# A helical minibinder against Rab1a, edit by edit

The target was Rab1a, a small GTPase from Hexamita inflata.

Target sequence: MNIKLVLIGASASGKTSILYRIQHETFIETTTTLSISVVRKEIEYNNQKVYLQMWDTAGQERFDCITPTYYRSCQAIGITCSVDSYESLQKAHYWYNQIKQYADANVKLYLIVNKIDLVDNVQLTDAAVQGFASSHELLIFKTSALTGDGVNEFVEQVLYDCTKDENVVIEKSISLEQVKRGKCC

Starting binder: NNMTREEQRELERMLRVMERLKRHLEGISPRNAIDVMYVMEGLASGKGDPLKLLSDFEEFLDKLEEDLGDDEEIRRLIREIKRHVRWLKRRLQ

Folding the sequences together gives this model.
Amino acid sequence: MNIKLVLIGASASGKTSILYRIQHETFIETTTTLSISVVRKEIEYNNQKVYLQMWDTAGQERFDCITPTYYRSCQAIGITCSVDSYESLQKAHYWYNQIKQYADANVKLYLIVNKIDLVDNVQLTDAAVQGFASSHELLIFKTSALTGDGVNEFVEQVLYDCTKDENVVIEKSISLEQVKRGKCC
Amino acid sequence: NNMTREEQRELERMLRVMERLKRHLEGISPRNAIDVMYVMEGLASGKGDPLKLLSDFEEFLDKLEEDLGDDEEIRRLIREIKRHVRWLKRRLQ
């Protein structure tokens, strides 16, 4: 099973670091890059192999222009903001509207509030984050790529949301195949 | 959503006071006014987790009163809103 996950959000919100944390299960210090990054990981989930393909926008969001290719055939999108950037939440509203315009209507959406380890430079209030998430029906994941906090919970939710409809289809197909084989035998 | 008519009326009363607070803040602290707007939109949506939102908003109001409570109108509006928040939290538990 293949799941395409895209992280989108304000520049320097830590998207690349979150993806590397998912892939390597440890913190990898990143430098600024302008290149597009696709990260892949194989995960065992509910006795299925899931191939998680993760896309990073490589800073293109700074120009408020992300090509539709990032949204195409995407199962999950994490809208990322950072606790140390008030502007990053304002940008999340813009990205939500772009996603609703261009992405598949069935795409699963999440709000990722990153850099919770930065306790000395918190600009986002919990109230504003909760208000934004409530009005857009987004689950909130408070994360730190540095400590790993919240990252596994986010991945687990993506896996759950993207595989539950597939489980229903698989069960129906198995039942039909069992009936056909029984008749022949 | 699970709100009763009484709870919905209380929420509507609180939202009107929040609008007054937001308007007053626009000339003093635009960032705080926008944060109030996000909370108002979240509450008005009837979606998400209203208990969590009300709890986060109460913490926001505590900090706002500490920072701007010398303004008598802001202090009065915050205290009125806090009464609505506590009433709603008790009912929604």

Nothing here was measured; every structure and every effect on binding is a computed prediction.

The starting design laid its second and third helices against a mostly helical patch of the target. On helix 2, R31 and I34 leaned on target Y86, D35 hydrogen-bonded to target T125, and Y38 sat against a hydrophobic cluster of target L89, A128 and F132. Binder V39 met target A127, and S45 met target S135. From the following loop, K47 made a salt bridge with target E137.

On helix 3, K52 and L53 rested on target Q130, with L53 also covering target G131, and F60 lay over target T125 and A127. Two binder carboxylates, D56 and E59, sat near the like-charged target D126.

## 1. D56E

The binder edit D56E probably gave a looser complex than the starting design, and was dropped. Glutamate kept the aspartate's contacts with target D126 and A127 and also reached target Q130, but its negative charge stayed close to D126. The extra methylene may have been hard to accommodate, despite the added contact.

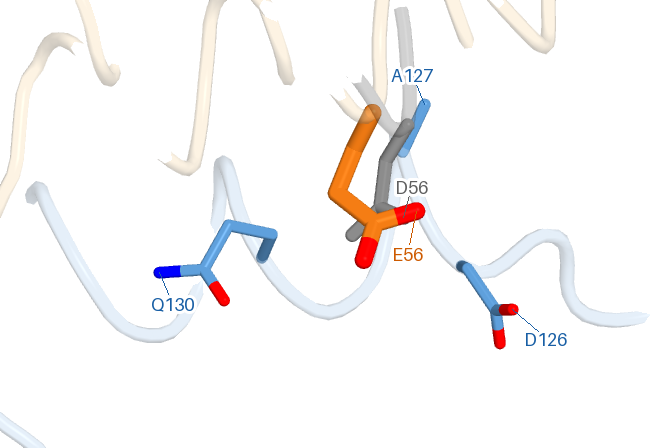
Binder edit D56E near target D126, A127 and Q130, with the old side chain gray, the new one orange and target residues blue. Each close-up shows one of several predicted models, with close polar atoms joined by dashes; the description keeps to bonds found in a majority of the models.

## 2. E41Y, K47Q and G48H

E41Y, K47Q and G48H on the binder sent predicted binding far below that of the working design, still the starting sequence. The mutant had no reliable placement on the target. Previously, E41 and G48 had only grazed target S135 and S134, respectively, whereas K47 had paired with target E137. Glutamine cannot form that salt bridge, which makes it a suspect, though either new ring could have contributed.

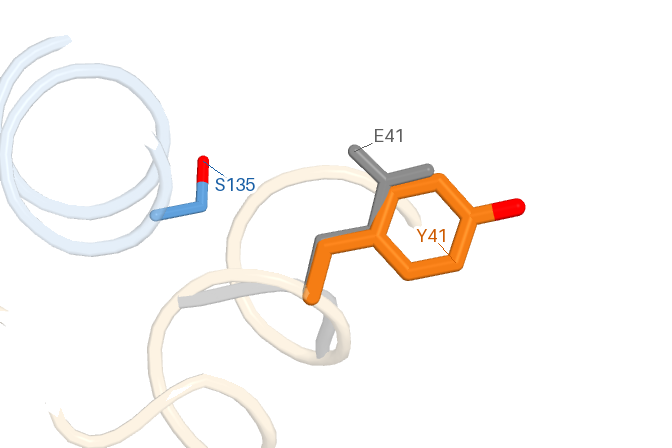
Binder edit E41Y beside target S135, with the mutant overlaid on the earlier design's pose.

## 3. D56N

Upon D56N, the complex was predicted to form far less readily. Asparagine is about the size of aspartate and removes the charge next to target D126, yet no convincing binding arrangement emerged. The old contacts do not explain this. Neutralizing an apparent repulsion was no guarantee of a gain.

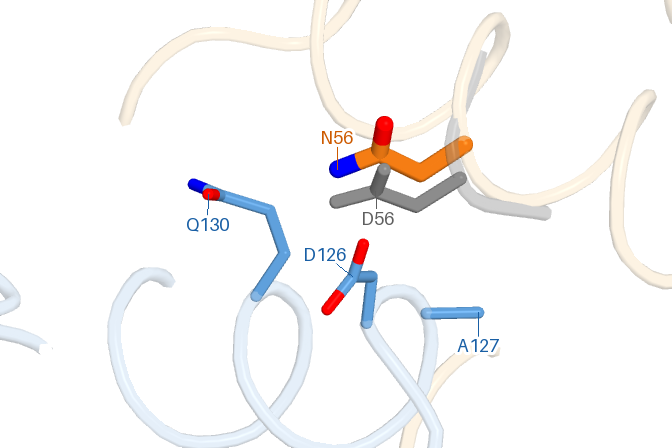
Binder edit D56N with target D126, A127 and Q130.

## 4. L53I

All told, the L53I mutant was expected to bind much more weakly, and its position on the target was uncertain. Leucine had lain against target Q130 and G131. Isoleucine is equally hydrophobic but branches nearer the backbone, so I suspect shape mattered at this spot, where a glycine leaves the target helix open to close approach.

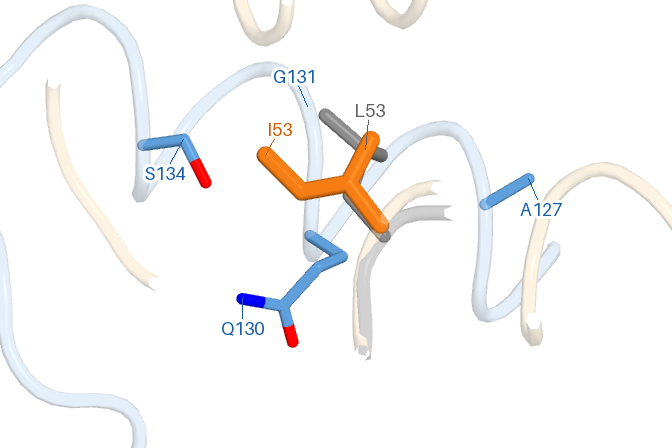
Binder edit L53I, superposed on the earlier pose, with target A127, Q130, G131 and S134.

## 5. R31E, E41T and G42A

For modelled binding, R31E, E41T and G42A together were highly detrimental, leaving no trustworthy complex to inspect. R31 had lain against target Y86, and an aromatic face generally suits a cation better than a carboxylate. G42 had skimmed target G131, S134 and S135, where even a methyl group might crowd, and threonine at binder position 41 is a poorer helix former than glutamate. These possibilities could not be separated.

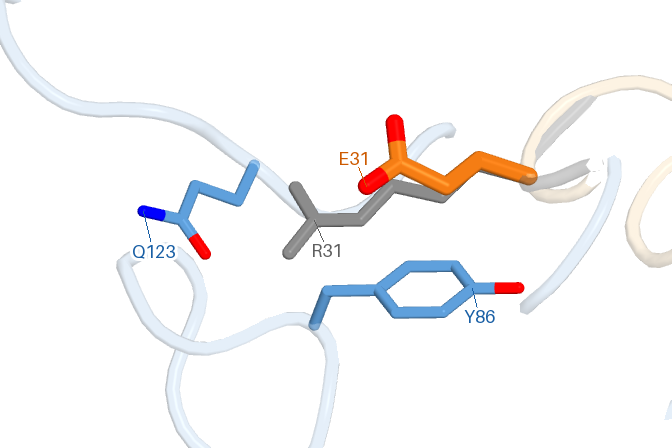
Binder edit R31E, placed in the earlier pose, with target Y86 and Q123.

## 6. R31Y, D35T and Y38I

With R31Y, D35T and Y38I in place, the binder fell far short of the working design in the predictions and found no well-defined seat. Three contact points changed at once: R31 on target Y86, D35 on target T125, and Y38 on the target's hydrophobic cluster. Isoleucine might cover that cluster poorly, but no single edit could be blamed. The starting sequence remained the working design.

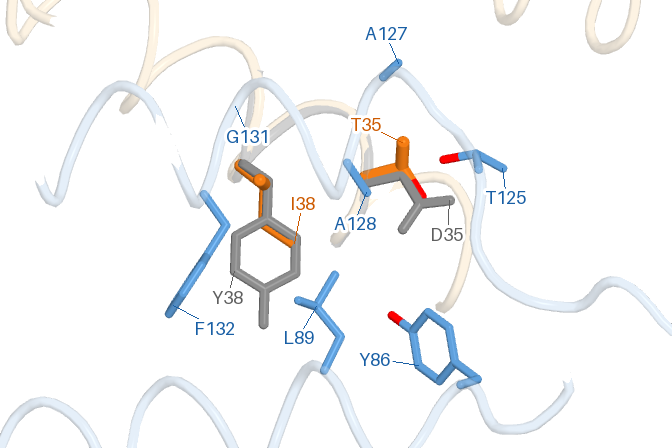
Binder edits Y38I and D35T, overlaid on the earlier pose, with target residues including L89, T125, A128 and F132.

## 7. Y38F, E41Q and E80R

Y38F, E41Q and E80R probably made the complex tighter, and all three entered the working design. F38 kept the tyrosine's contacts with target L89, A128 and F132, and in this model also touched target Q90. Q41 still only brushed target S135, and binder position 80, on helix 4, had no persistent contact before or after. Shedding a hydroxyl beside a nonpolar surface is a plausible reason for the gain, but the two charge changes could also have helped.

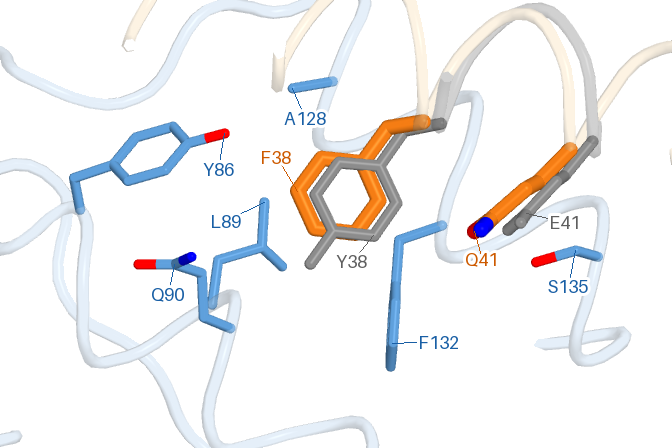
Binder edits Y38F and E41Q with target Y86, L89, Q90, A128, F132 and S135.

## 8. D35T

D35T on the binder raised predicted binding above the working design's, and was carried forward. Threonine stayed against target A128, although the hydrogen bond to target T125 was absent from this model. A small neutral side chain may cost less to bury beside alanine than a carboxylate does. The same edit had been part of mutant 6, so a poor combination can include an edit that helps in another setting.

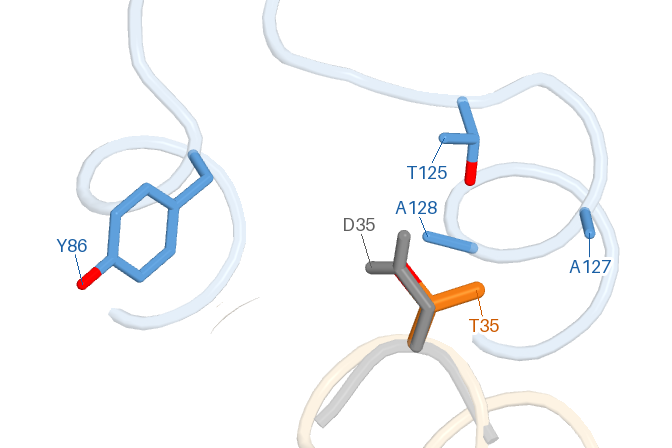
Binder edit D35T with target Y86, T125, A127 and A128.

## 9. L53I

Upon L53I, now made in the updated working design, the modelled complex formed less readily, so leucine stayed. This time the contacts could be read: isoleucine held on to target Q130 but lost target G131. Together with mutant 4, that suggested leucine's shape was better suited to spanning the two.

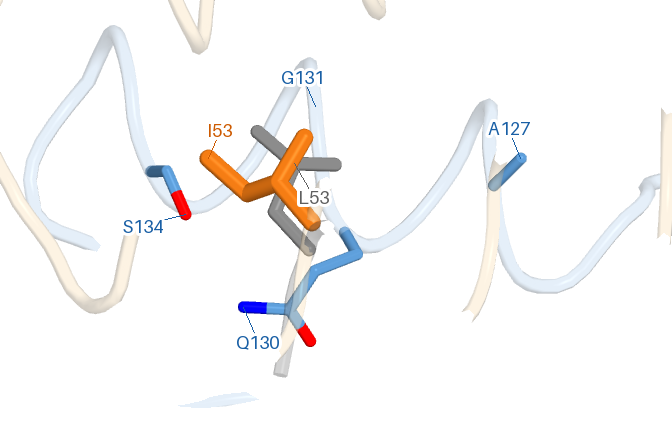
Binder edit L53I with target A127, Q130, G131 and S134.

## 10. K47E

For predicted binding, K47E was severely detrimental. The side chain still lay against target E137, but the salt bridge had become a pair of neighboring negative charges. Trading attraction for repulsion is the natural explanation, and it fits the result for mutant 2, which also lacked this lysine.

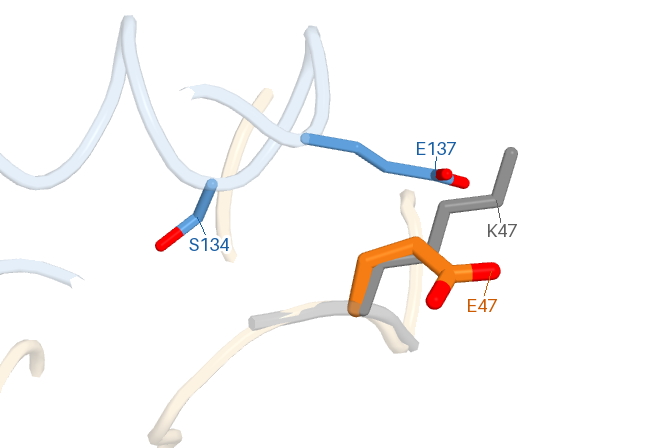
Binder edit K47E with target S134 and E137.

## 11. R31L, S45T and L53Q

All told, the mutant carrying R31L, S45T and L53Q was computed to bind far more weakly, with no dependable docking geometry. It replaced the arginine lying on target Y86 and Q123, added a branch beside target S135, and put a polar amide where leucine had covered target Q130 and G131. Binder position 53 had already proved sensitive, but its share of this loss was unknown.

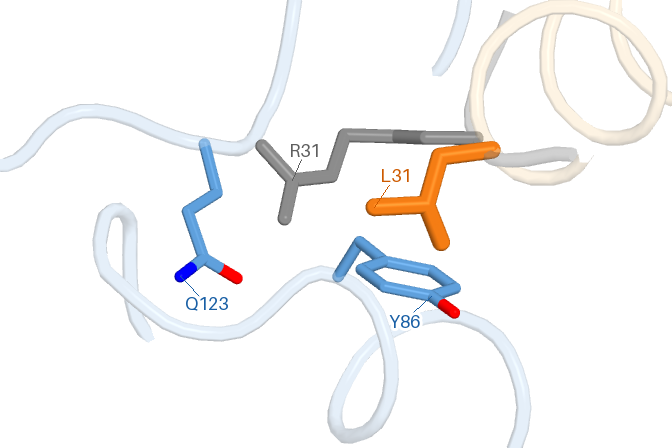
Binder edit R31L, superposed on the earlier pose, with target Y86 and Q123.

## 12. F38T, K52H and D56M

With F38T, K52H and D56M in place, the binder was predicted to underperform the working design by a wide margin, and its new contacts were too uncertain to read. Threonine offers far less nonpolar surface than F38 had presented to the target's hydrophobic cluster. The mutant also shortened the side chain that had met target Q130 and replaced the aspartate beside target D126 and A127. Any of the three could have hurt.

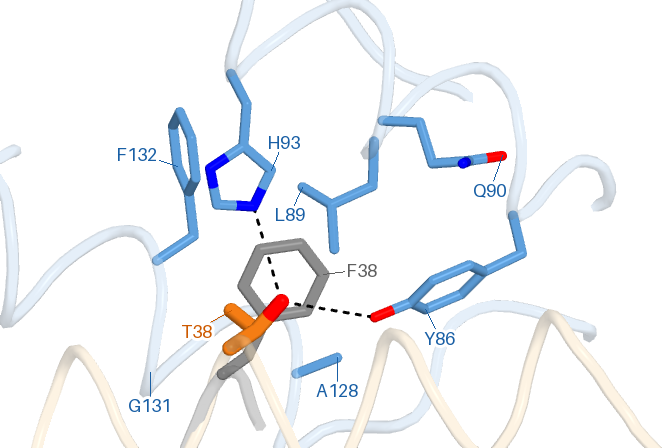
Binder edit F38T with target residues including L89, H93, A128 and F132.

## 13. F38M

F38M alone probably loosened the complex greatly. Phenylalanine had covered target L89, A128 and F132, whereas the methionine mutant could not be placed with confidence. I infer that hydrophobicity was not enough here, and that a flat, rigid ring fitted the surface better than a flexible chain. The working design kept F38.

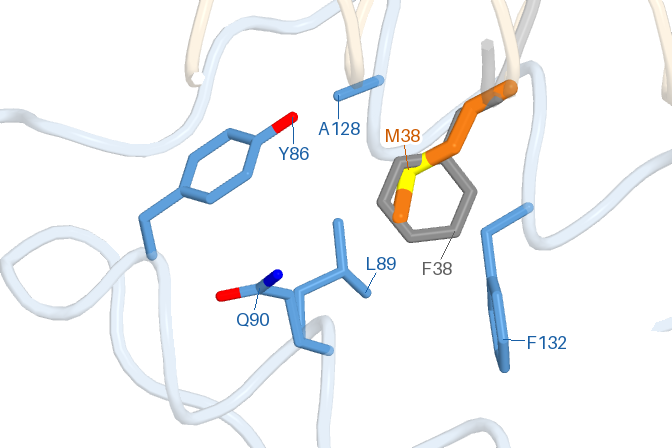
Binder edit F38M with target Y86, L89, Q90, A128 and F132.

## 14. V39M, G42N and S45Y

V39M, G42N and S45Y on the binder brought computed binding sharply down and left its orientation unresolved. Each enlarged a small residue facing the target: V39 on target A127, G42 near target G131, S134 and S135, and S45 on target S135. The added bulk may have held the two helices apart, though the edits were not tried singly.

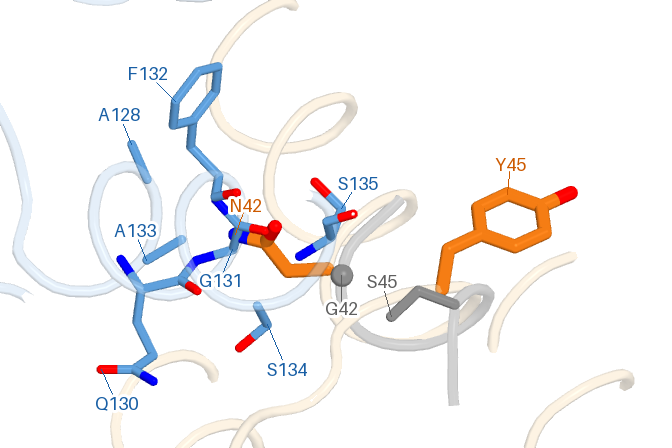
Binder edits S45Y and G42N, overlaid on the earlier pose, with target residues including G131, S134 and S135.

## 15. I34M

Upon I34M, the complex was predicted to form more readily, and the edit joined the working design. Methionine touched target Y86 and Q90, just as isoleucine had in the preceding design, so the contacts alone do not explain the gain. A longer, unbranched chain may have settled more snugly, and sulfur often interacts favorably with aromatic rings.

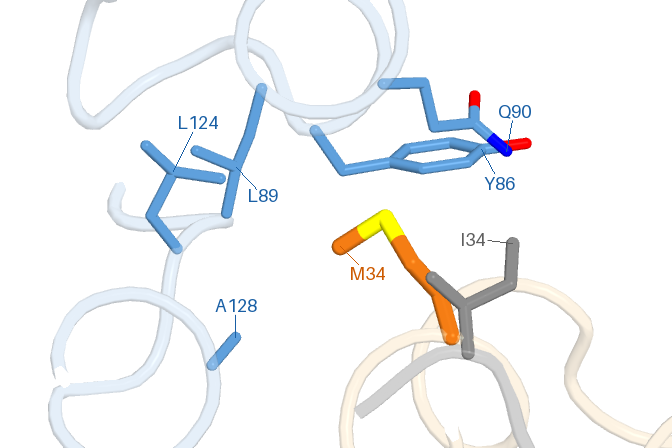
Binder edit I34M with target Y86, L89, Q90, L124 and A128.

## 16. M14L

All told, the M14L mutant was expected to bind about as well as the working design, and was not adopted. Neither residue at this helix 1 position made lasting contact with the target, consistent with a conservative swap away from the interface having little effect.

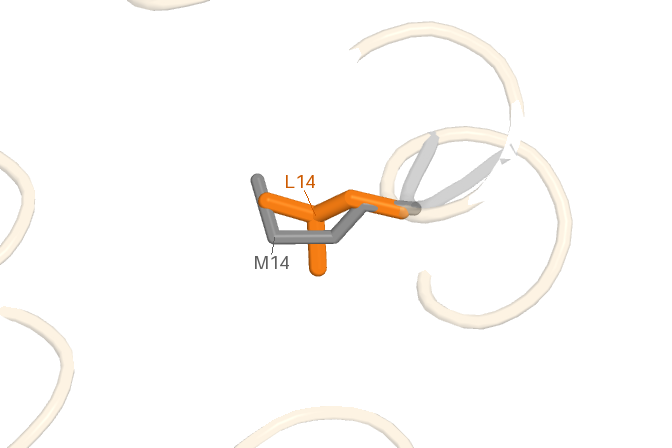
Binder edit M14L, with no target residue near enough to draw.

## 17. R31Y

For modelled binding, R31Y was detrimental, and arginine was retained. Tyrosine stayed on target Y86 and hydrogen-bonded to target E87, while binder T35 gained a hydrogen bond to target Y86. However, the contact with target Q123 disappeared, along with the positive charge. Those losses may have outweighed the new hydrogen bonds, which often add little when they merely replace bonds to water.

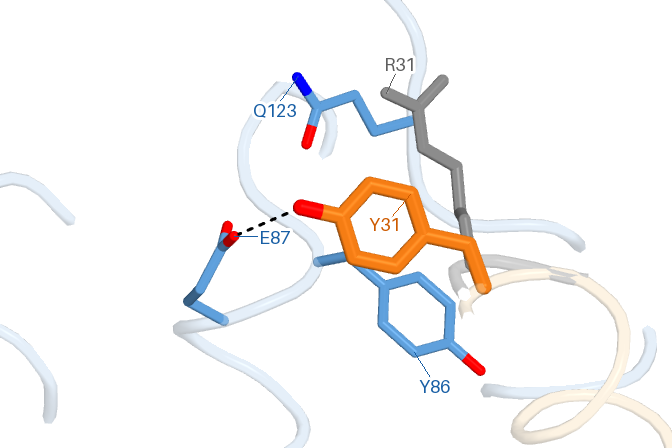
Binder edit R31Y with target Y86, E87 and Q123.

## 18. E59R

With E59R in place, the binder roughly matched the working design in predicted binding, and the edit was left out. Although E59 had started near target D126, by now it had no consistent target contact, and arginine made none either. The reversed charge presumably had no partner close enough to matter.

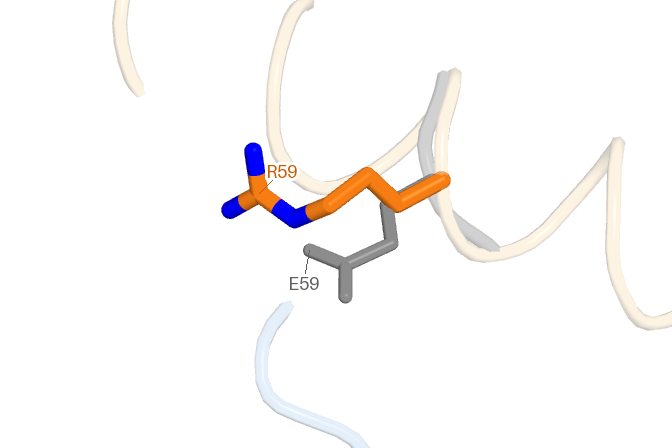
Binder edit E59R, with no target residue close enough to show.

## What this target wants from a binder

The best design carried I34M, D35T, Y38F, E41Q and E80R. It was predicted to bind far better than the start, with a confidently modelled interface in which binder T35 did hydrogen-bond to target T125.

Final binder: NNMTREEQRELERMLRVMERLKRHLEGISPRNAMTVMFVMQGLASGKGDPLKLLSDFEEFLDKLEEDLGDDEEIRRLIRRIKRHVRWLKRRLQ

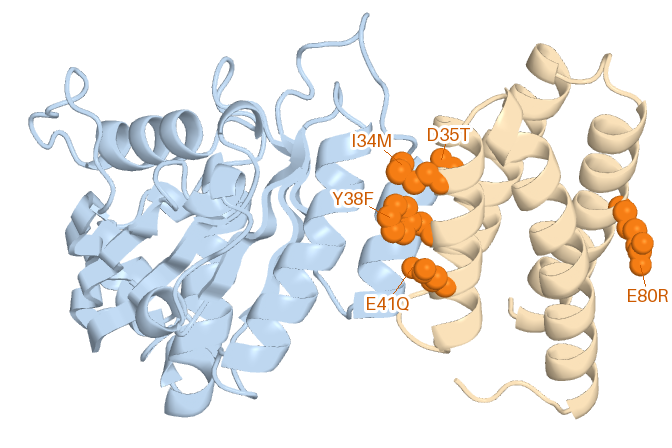
The whole final complex, with the target pale blue, the binder pale orange and the side chains changed from the start as orange spheres.

On binder helix 2, the predictions favored an aromatic ring at 38, phenylalanine in the best design, against target L89, A128 and F132. They preferred arginine at 31 and methionine at 34 around target Y86, and neutral threonine over aspartate at 35 beside target T125 and A128. Small residues at binder positions 39, 42 and 45 looked safest, though that evidence came only from combined edits.

Beyond that helix, they favored a positive charge at binder position 47 opposite target E137, leucine at 53 across target Q130 and G131, and aspartate at 56 despite its nearness to target D126. The binder changes they argued against were removing the ring at 38, putting an acid at 47, moving the branch at 53, and lengthening or neutralizing D56. An extra contact or hydrogen bond was not, by itself, a sign of better predicted binding.